Biochemist: The target is a bacterial ERCC4 domain-containing protein: MRIIADTREQRVFTFSKYDAEVERATLPTADYSLPGFQDRVGIERKELGDLVGCLMGANRERFEKELRRLSAYELKAVVIEASMRDVADGLYRSEMKPHAVLQSVLAFQVRYGVPFLFCGDRAGAEYTTFWLLAKFMREIEMRFKTATKVQAPAKEAAA

The starting nanobody, numbered sequentially, is: QVQLQESGGGLVQPGGSLRLSCAASGFTFSKSVMSWVRQAPGEGREWVSSIHIKGGEPWYADSVKGRFTIARDNVKNTLYLLMDSLKSDDTAVYYCAKTTLLRRGVLFDYWGQGTQVTVSS

Backbone model:
């Protein structure tokens, strides 16, 4: 499976354990997408420190603009390289209270309809990113399997 | 006016190979999802394979995975189906279709006249 990684992503997943080929290209939104679906599929990767940083100060407004763009996507998620326990234990440098972090994540998930997935660690986030993309491609395949054109003879192309 | 013309069908023995072609005109070929659909005698239409507009992975029906290869030439406005290891169950009329990917479905907008593929001993 070919995966697009955004050119601005500094810590790119290699997907070395998976049947994947990574292509670097500029994405309009998010860190990972699929060829031909760059405006319909977007997976955002966050380390815990990055997530907390996005919830604070001027970064919050910028992050909300990104989530608003993602809200229109067919497949969308924020994959987090940490657990909810890591947040609750305050395993980040900021003084933002764990409760405030979790409340902001839940509020944004409701407001924008974008799932926030706590994947435990980097390996869990890579697993989740790959399989979300693979499941999306499988769903498109299933649509083809069930599709039937009922009007084909009326619009038959000329030789 | 959308025009799709399939060619390359014929009679072949089991285990044989064929290459189907579909010449397209009357629309922006490079911006369209393209599909192959087949219809065996007395049966409904069955989706075979589809290819996206740019650099994406093609899709295949389970019955043809590993045996068929879809390809497109956006310069010549031509769709291809390379069929290997043909079986009697592959006997059908093969249609080229202009396709639209909807958010919750697929629409095959236009079909060619088809090309007959017959696999028999």
């Amino acid at each position: 499976m070919r995966i697009i990684a955004d050119t601005r992503e500094q810590r790119v997943f290699t997907f070395s354990k998976y049947d994947a080929e990574v292509e670097r290209a500029t994405l309009p939104t998010a860190d990972y997408s699929l060829p031909g679906f760059q405006d319909r599929v977007g997976i955002e990767r966050k380390e815990l420190g990055d997530l907390v940083g996005c919830l604070m100060g001027a970064n919050r407004e910028r992050f909300e603009k990104e989530l608003r763009r993602l809200s229109a996507y067919e497949l969308k998620a924020v994959v987090i390289e940490a657990s909810m326990r890591d947040v609750a234990d305050g395993l980040y440098r900021s003084e933002m209270k764990p409760h405030a972090v979790l409340q902001s994540v839940l509020a944004f998930q409701v407001r924008y309809g974008v799932p926030f997935l706590f994947c435990g660690d980097r390996a869990g986030a890579e697993y989740t990113t790959f399989w979300l993309l693979a499941k999306f491609m499988r769903e498109i395949e299933m649509r083809f399997k069930t599709a039937t054109k009922v009007q084909a003879p009326a619009k038959e192309a000329a030789a | 006016q959308v025009q799709l013309q399939e060619s390359g069908g014929g009679l072949v023995q089991p285990g044989g190979s064929l290459r189907l072609s579909c010449a397209a005109s009357g629309f922006t070929f490079s911006k369209s999802v393209m599909s192959w659909v087949r219809q065996a005698p007395g049966e409904g239409r069955e989706w075979v394979s589809s290819i996206h507009i740019k650099g994406g992975e093609p899709w295949y029906a389970d019955s043809v995975k590993g045996r068929f290869t879809i390809a497109r030439d956006n310069v010549k406005n031509t769709l291809y189906l390379l069929m290997d290891s043909l079986k009697s169950d592959d006997t059908a009329v093969y249609y080229c279709a202009k396709t639209t990917l909807l958010r919750r479905g697929v629409l095959f907008d236009y079909w060619g006249q088809g090309t007959q593929v017959t696999v028999s001993s």

Structural biologist: All the structures and outcomes here are computed rather than measured, so real binding may differ.

Biochemist: Binder V106, in CDR3, rests against target R143, F144 and A147. Is V106Y predicted to bind more strongly?

Structural biologist: No, it is predicted to bind far more weakly. No reliable pose emerges, perhaps because tyrosine's ring is too large for the space valine fills against the target helix. The starting design remains our template, the best so far.

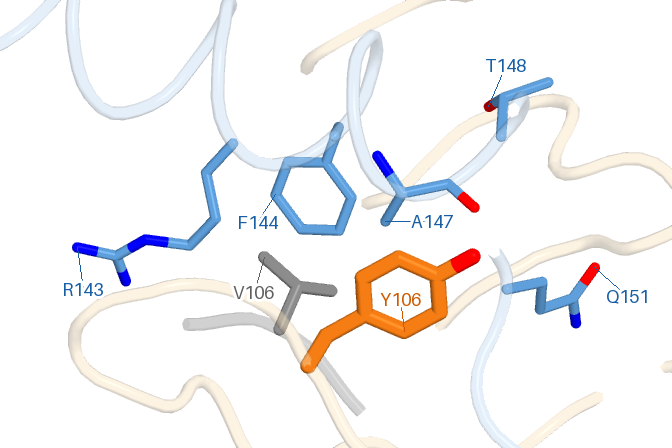
V106Y near target R143, F144 and A147, with the old side chain gray, the new one orange and target residues blue. In every panel, a dashed line is a polar contact in that particular model; the description keeps to bonds found in a majority of the models.

Biochemist: Binder S35, in CDR1, only grazes target F144. Is S35R bad news for binding?

Structural biologist: Yes, predicted binding suffers badly, and the nanobody's placement becomes uncertain. A long, charged arginine probably cannot fit beside that aromatic ring.

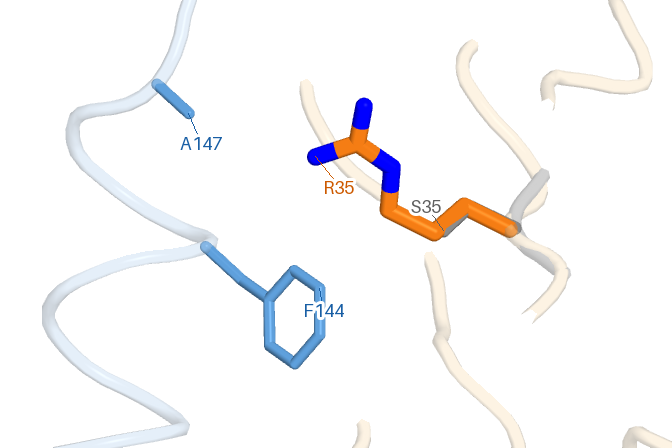
S35R overlaid on the template's pose, near target F144 and A147.

Biochemist: Binder S50, in CDR2, lies against target F144. Does binding get worse or better with S50R?

Structural biologist: Much worse, the prediction says. Again there is no convincing complex, plausibly because arginine brings bulk and charge against a nonpolar side chain. Both serines stay.

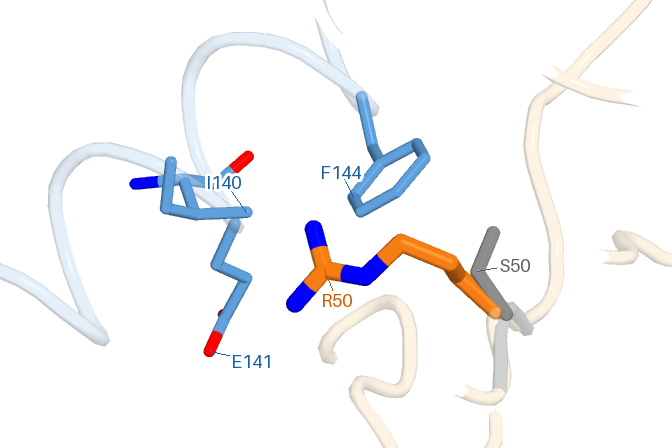
S50R overlaid on the template's pose, near target I140, E141 and F144.

Biochemist: In the binder's CDR3, L101 touches target F37 and I140, while L107 has no consistent contact. Is L101I/L107R tolerated without loss of affinity?

Structural biologist: Yes, and predicted affinity even improves greatly, so this becomes the template. I101 sits against target I140 and F144, and its backbone hydrogen-bonds to target R40. R107 still has no regular partner. Binder T99 gains contact with target F144, while binder W47 leaves target E141, and binder W59 and R103 lose hydrogen bonds to the target backbone. Isoleucine's branching may suit this hydrophobic patch, but neither change can be credited alone.

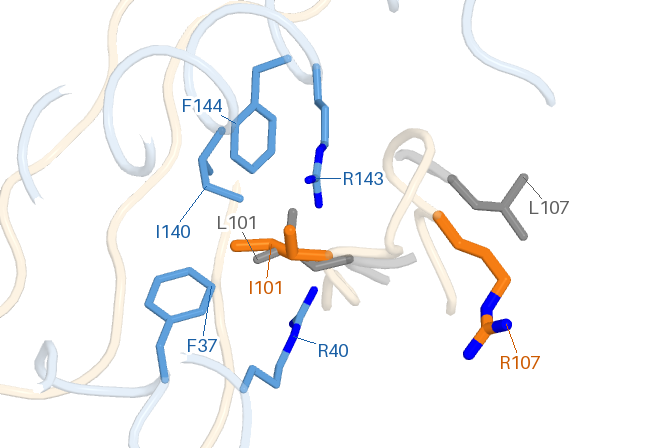
L101I/L107R with target F37, R40, I140, R143 and F144.

Biochemist: Binder W59, in CDR2, spans target M137, I140, E141 and F144. What is the binding outcome of W59I?

Structural biologist: A predicted reduction, so W59 stays. Isoleucine reaches only target E141 and F144, although binder F108 picks up contact with F144. The broad tryptophan ring probably covers a stretch of helix that a smaller side chain cannot.

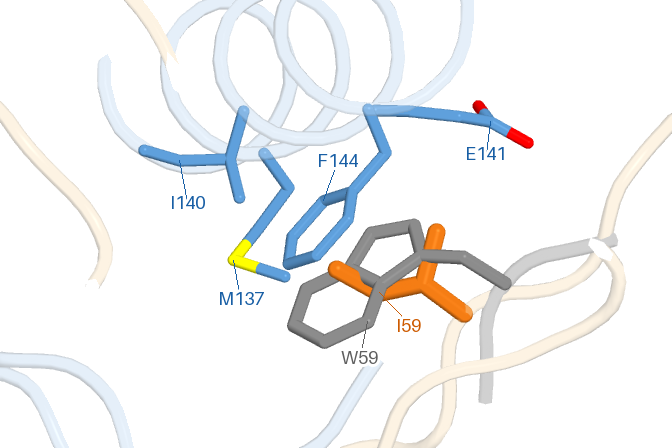
W59I with target M137, I140, E141 and F144.

Biochemist: Binder S35 skims target F144, and binder G56, in CDR2, skims target P35. How does S35G/G56Y change affinity?

Structural biologist: It is expected to lower it sharply, and the template stands. Without a dependable pose, contacts cannot explain why. Tyrosine might crowd the CDR2 turn, or glycine at 35 might loosen the nanobody's fold.

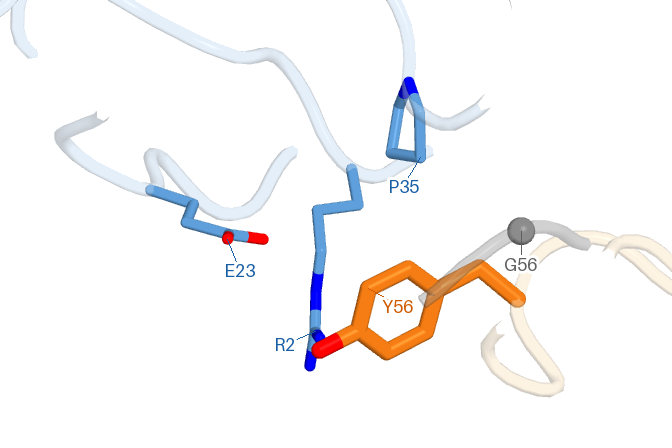
G56Y overlaid on the template's pose, near target R2, E23 and P35.

Biochemist: In CDR3, binder R103 touches target E74, hydrogen-bonds to the backbone of target A72, and bonds through its own backbone to target R143. Binder F108 just brushes target P153. Is R103N/F108S predicted to bind more strongly?

Structural biologist: No, modelled binding is far weaker, so both changes are dropped. N103 keeps only the bond to target R143, S108 makes no lasting contact, and binder Y110 leaves target K155. Losing arginine's reach, phenylalanine's bulk or both could be responsible.

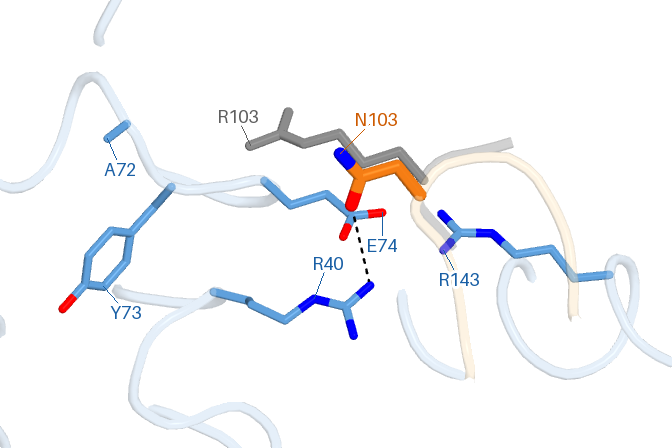
R103N with target A72, Y73, E74 and R143.

Biochemist: Binder I53, in CDR2, touches target G36, and binder I101 engages target R40, I140 and F144. Is I53W/I101V bad news for binding?

Structural biologist: Yes, predicted binding suffers, and both isoleucines stay. V101 keeps the same partners, but W53 has no stable contact and binder H52 comes off target F37. That suggests tryptophan disturbs CDR2, though the shorter valine may also fill its site less well.

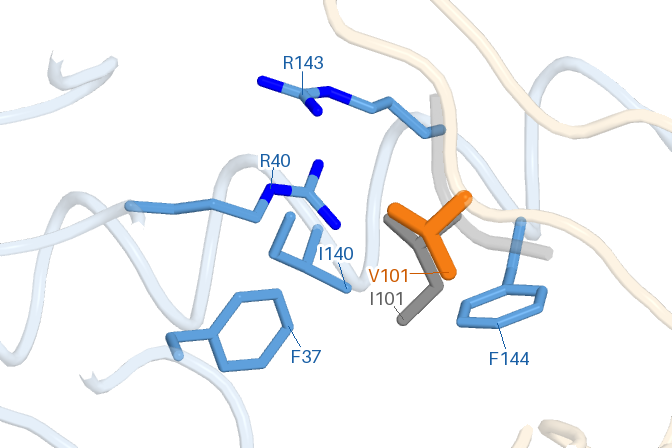
I101V with target F37, R40, I140, R143 and F144.

Biochemist: Binder G55, in CDR2, hardly reaches target R2, and binder R104, in CDR3, hardly reaches target R143. Does binding get worse or better with G55A/R104G?

Structural biologist: Better, by the prediction, and both changes enter the template. A55 rests on target P35 and hydrogen-bonds through its backbone to target R2, while G104 grazes target E74 and R143. Binder E57 gains a salt bridge with target R2 and contact with M137, and binder V106 meets target A147. In exchange, binder H52, T99 and R103 lose their links to target F37, F144 and R143, respectively. The added methyl may help, as may removing a positive charge near target R143, but this step cannot separate them.

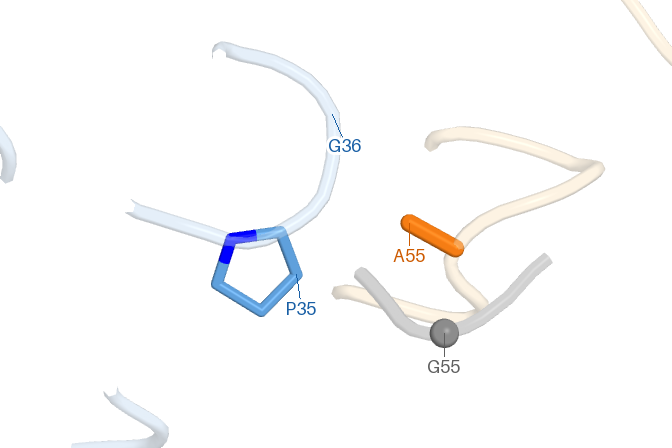
G55A near target P35 and G36, with the earlier binder overlaid on the variant's pose.

Biochemist: Binder L102, in CDR3, hydrogen-bonds through its backbone to target R143. Is L102D tolerated without loss of affinity?

Structural biologist: No, predicted affinity falls, so leucine stays. D102 keeps that bond, but binder Y110 and W111 lose their hold on target A157. The local contacts do not explain the result; aspartate may alter how CDR3 sits.

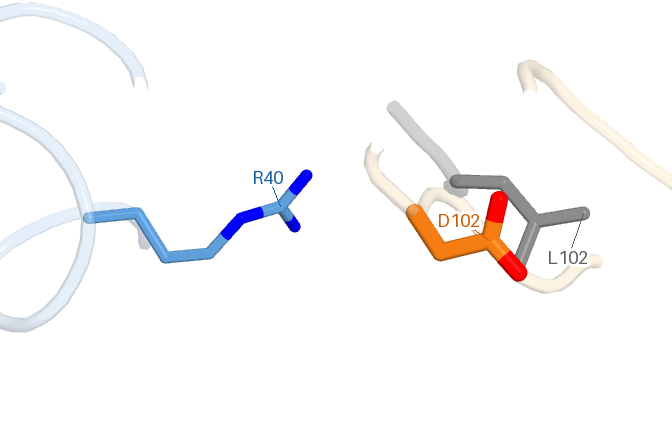
L102D with target R40.

Biochemist: Binder I101 now nestles among target F37, I140 and F144, with its backbone bonded to target R40. What is the binding outcome of I101T?

Structural biologist: A computed reduction, leaving the template as it is. T101 has no persistent contact. Binder D62 and K65 lose salt bridges to target K145 and E141, and binder R103 loses its bond to target A72, though binder V33, W47 and W59 gain contacts. Threonine branches like isoleucine but is probably too small and polar for this patch.

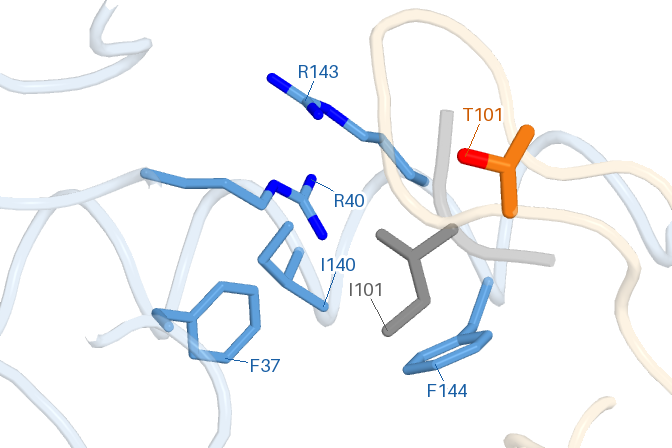
I101T with target F37, R40, I140, R143 and F144.

Biochemist: Binder S35 still sits at the edge of target F144. How does S35D change affinity?

Structural biologist: It is predicted to lower it greatly, so serine stays. No trustworthy pose remains. Since arginine fares similarly, this position probably cannot accommodate a charge of either sign.

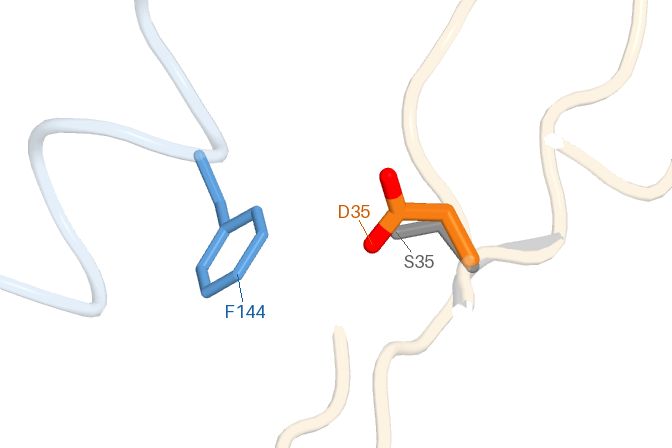
S35D overlaid on the template's pose, near target F144.

Biochemist: Binder D109, in CDR3, shares a backbone-to-backbone hydrogen bond with target K155, while binder S35 brushes target F144. Is S35D/D109R predicted to bind more strongly?

Structural biologist: No, it is predicted to bind far more weakly than the template, and its placement is unclear. S35D alone does as much, so we learn only that D109R does not rescue it.

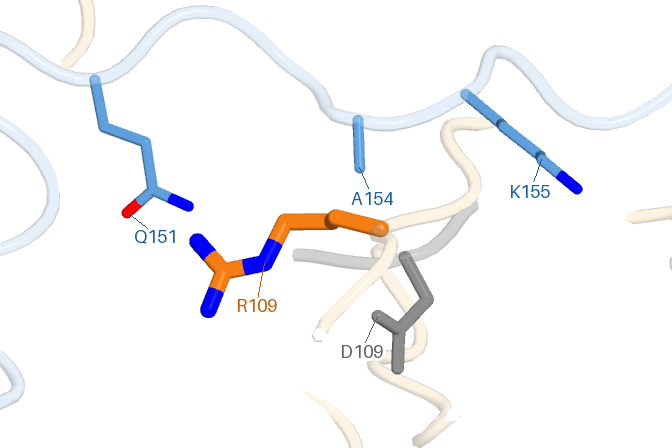
D109R overlaid on the template's pose, near target Q151, A154 and K155.

Biochemist: Binder E57, in CDR2, forms a salt bridge with target R2 and touches target M137. Is E57V bad news for binding?

Structural biologist: No, good news: predicted binding rises, and this becomes the template. V57 gives up those partners to lie against target P35. Binder H52 gains a hydrogen bond to the backbone of target G36, and binder V33 and W47 meet target F144 and E141, respectively. Binder D62 loses its salt bridge to target K145, and binder Y110 and W111 leave target A157. A snug nonpolar fit against this target loop seems worth more than the charge pairs.

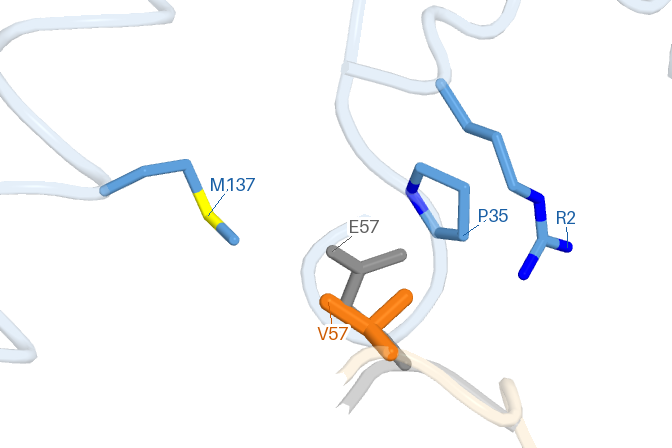
E57V with target R2, P35 and M137.

Biochemist: Binder W59 covers target F37, M137, I140, E141 and F144 and hydrogen-bonds to the M137 backbone. Binder F108 lies along target A147, T148 and Q151, its backbone bonded to Q151. Does binding get worse or better with W59Y/F108N?

Structural biologist: Far worse in the prediction, so neither change is kept. Y59 loses target F37 and the hydrogen bond, and N108 retains only its backbone bond. Binder H52 loses its bond to target G36, while binder D62 gains a salt bridge with target R138. Both changes shrink the nonpolar surface offered to the helix, and either could account for the drop.

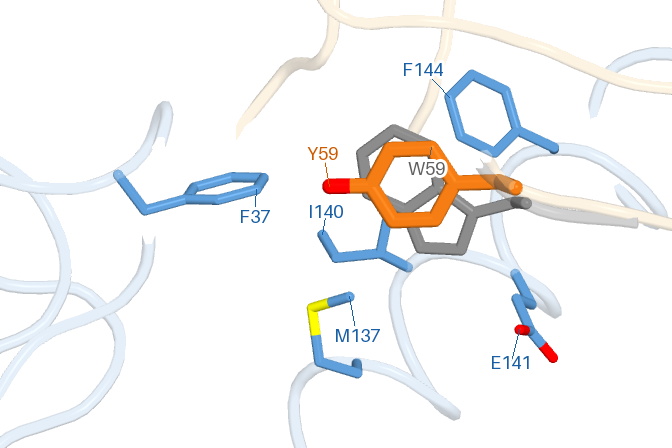
W59Y with target F37, M137, I140, E141 and F144.

Biochemist: Binder A55 touches target P35, with its backbone bonded to target R2. Binder V106 meets target R143, F144 and A147, with its backbone bonded to target Q151. Is A55R/V106D tolerated without loss of affinity?

Structural biologist: No, predicted affinity drops steeply, and no credible pose emerges. Arginine might be crowded, or repelled by target R2, and aspartate would put a charge against target F144. Their separate effects are unknown.

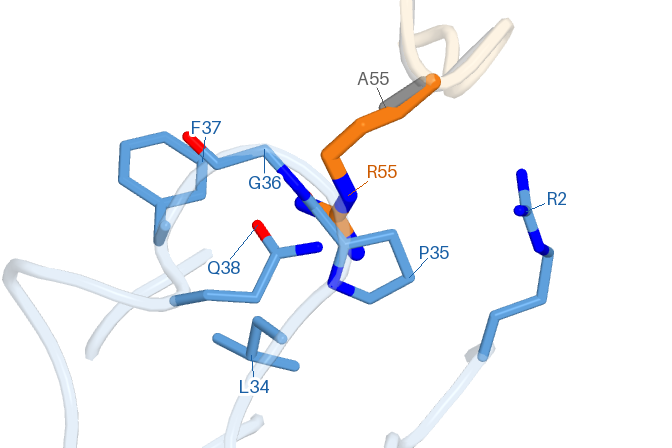
A55R overlaid on the template's pose, near target R2, P35, G36 and F37.

Biochemist: Which design ranks best overall?

Structural biologist: The one carrying G55A/E57V/L101I/R104G/L107R, which has a confidently modelled interface and is predicted to bind far better than the start: QVQLQESGGGLVQPGGSLRLSCAASGFTFSKSVMSWVRQAPGEGREWVSSIHIKAGVPWYADSVKGRFTIARDNVKNTLYLLMDSLKSDDTAVYYCAKTTILRGGVRFDYWGQGTQVTVSS

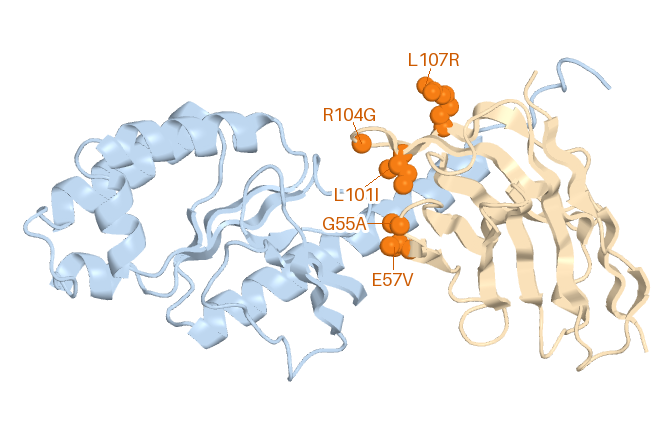
The whole final complex, with the target pale blue, the binder pale orange and side chains that differ from the start as orange spheres.

Biochemist: What does this target want from a binder?

Structural biologist: The predictions favor close, largely nonpolar coverage of the target helix from M137 to T148. Target F144 is the center, surrounded by binder V33, W47, S50, W59, T99, I101 and V106. On the binder, they favor a broad tryptophan at 59, isoleucine at 101, compact valine at 106, leucine over aspartate at 102, and small, uncharged serines at 35 and 50.

Against target P35 they favor modest nonpolar side chains, binder V57 and A55. Binder F108 extends the coverage to target Q151, and binder R103 reaches target A72 to E74. The support for A55, R103 and F108, like that for G104 and R107, comes only from paired changes.

They argue against charge at binder 35, arginine at 50, a bulky ring at 106, a smaller side chain at 59 and a small polar one at 101. Salt bridges appear to matter less than a close fit around the helix and its neighboring loop.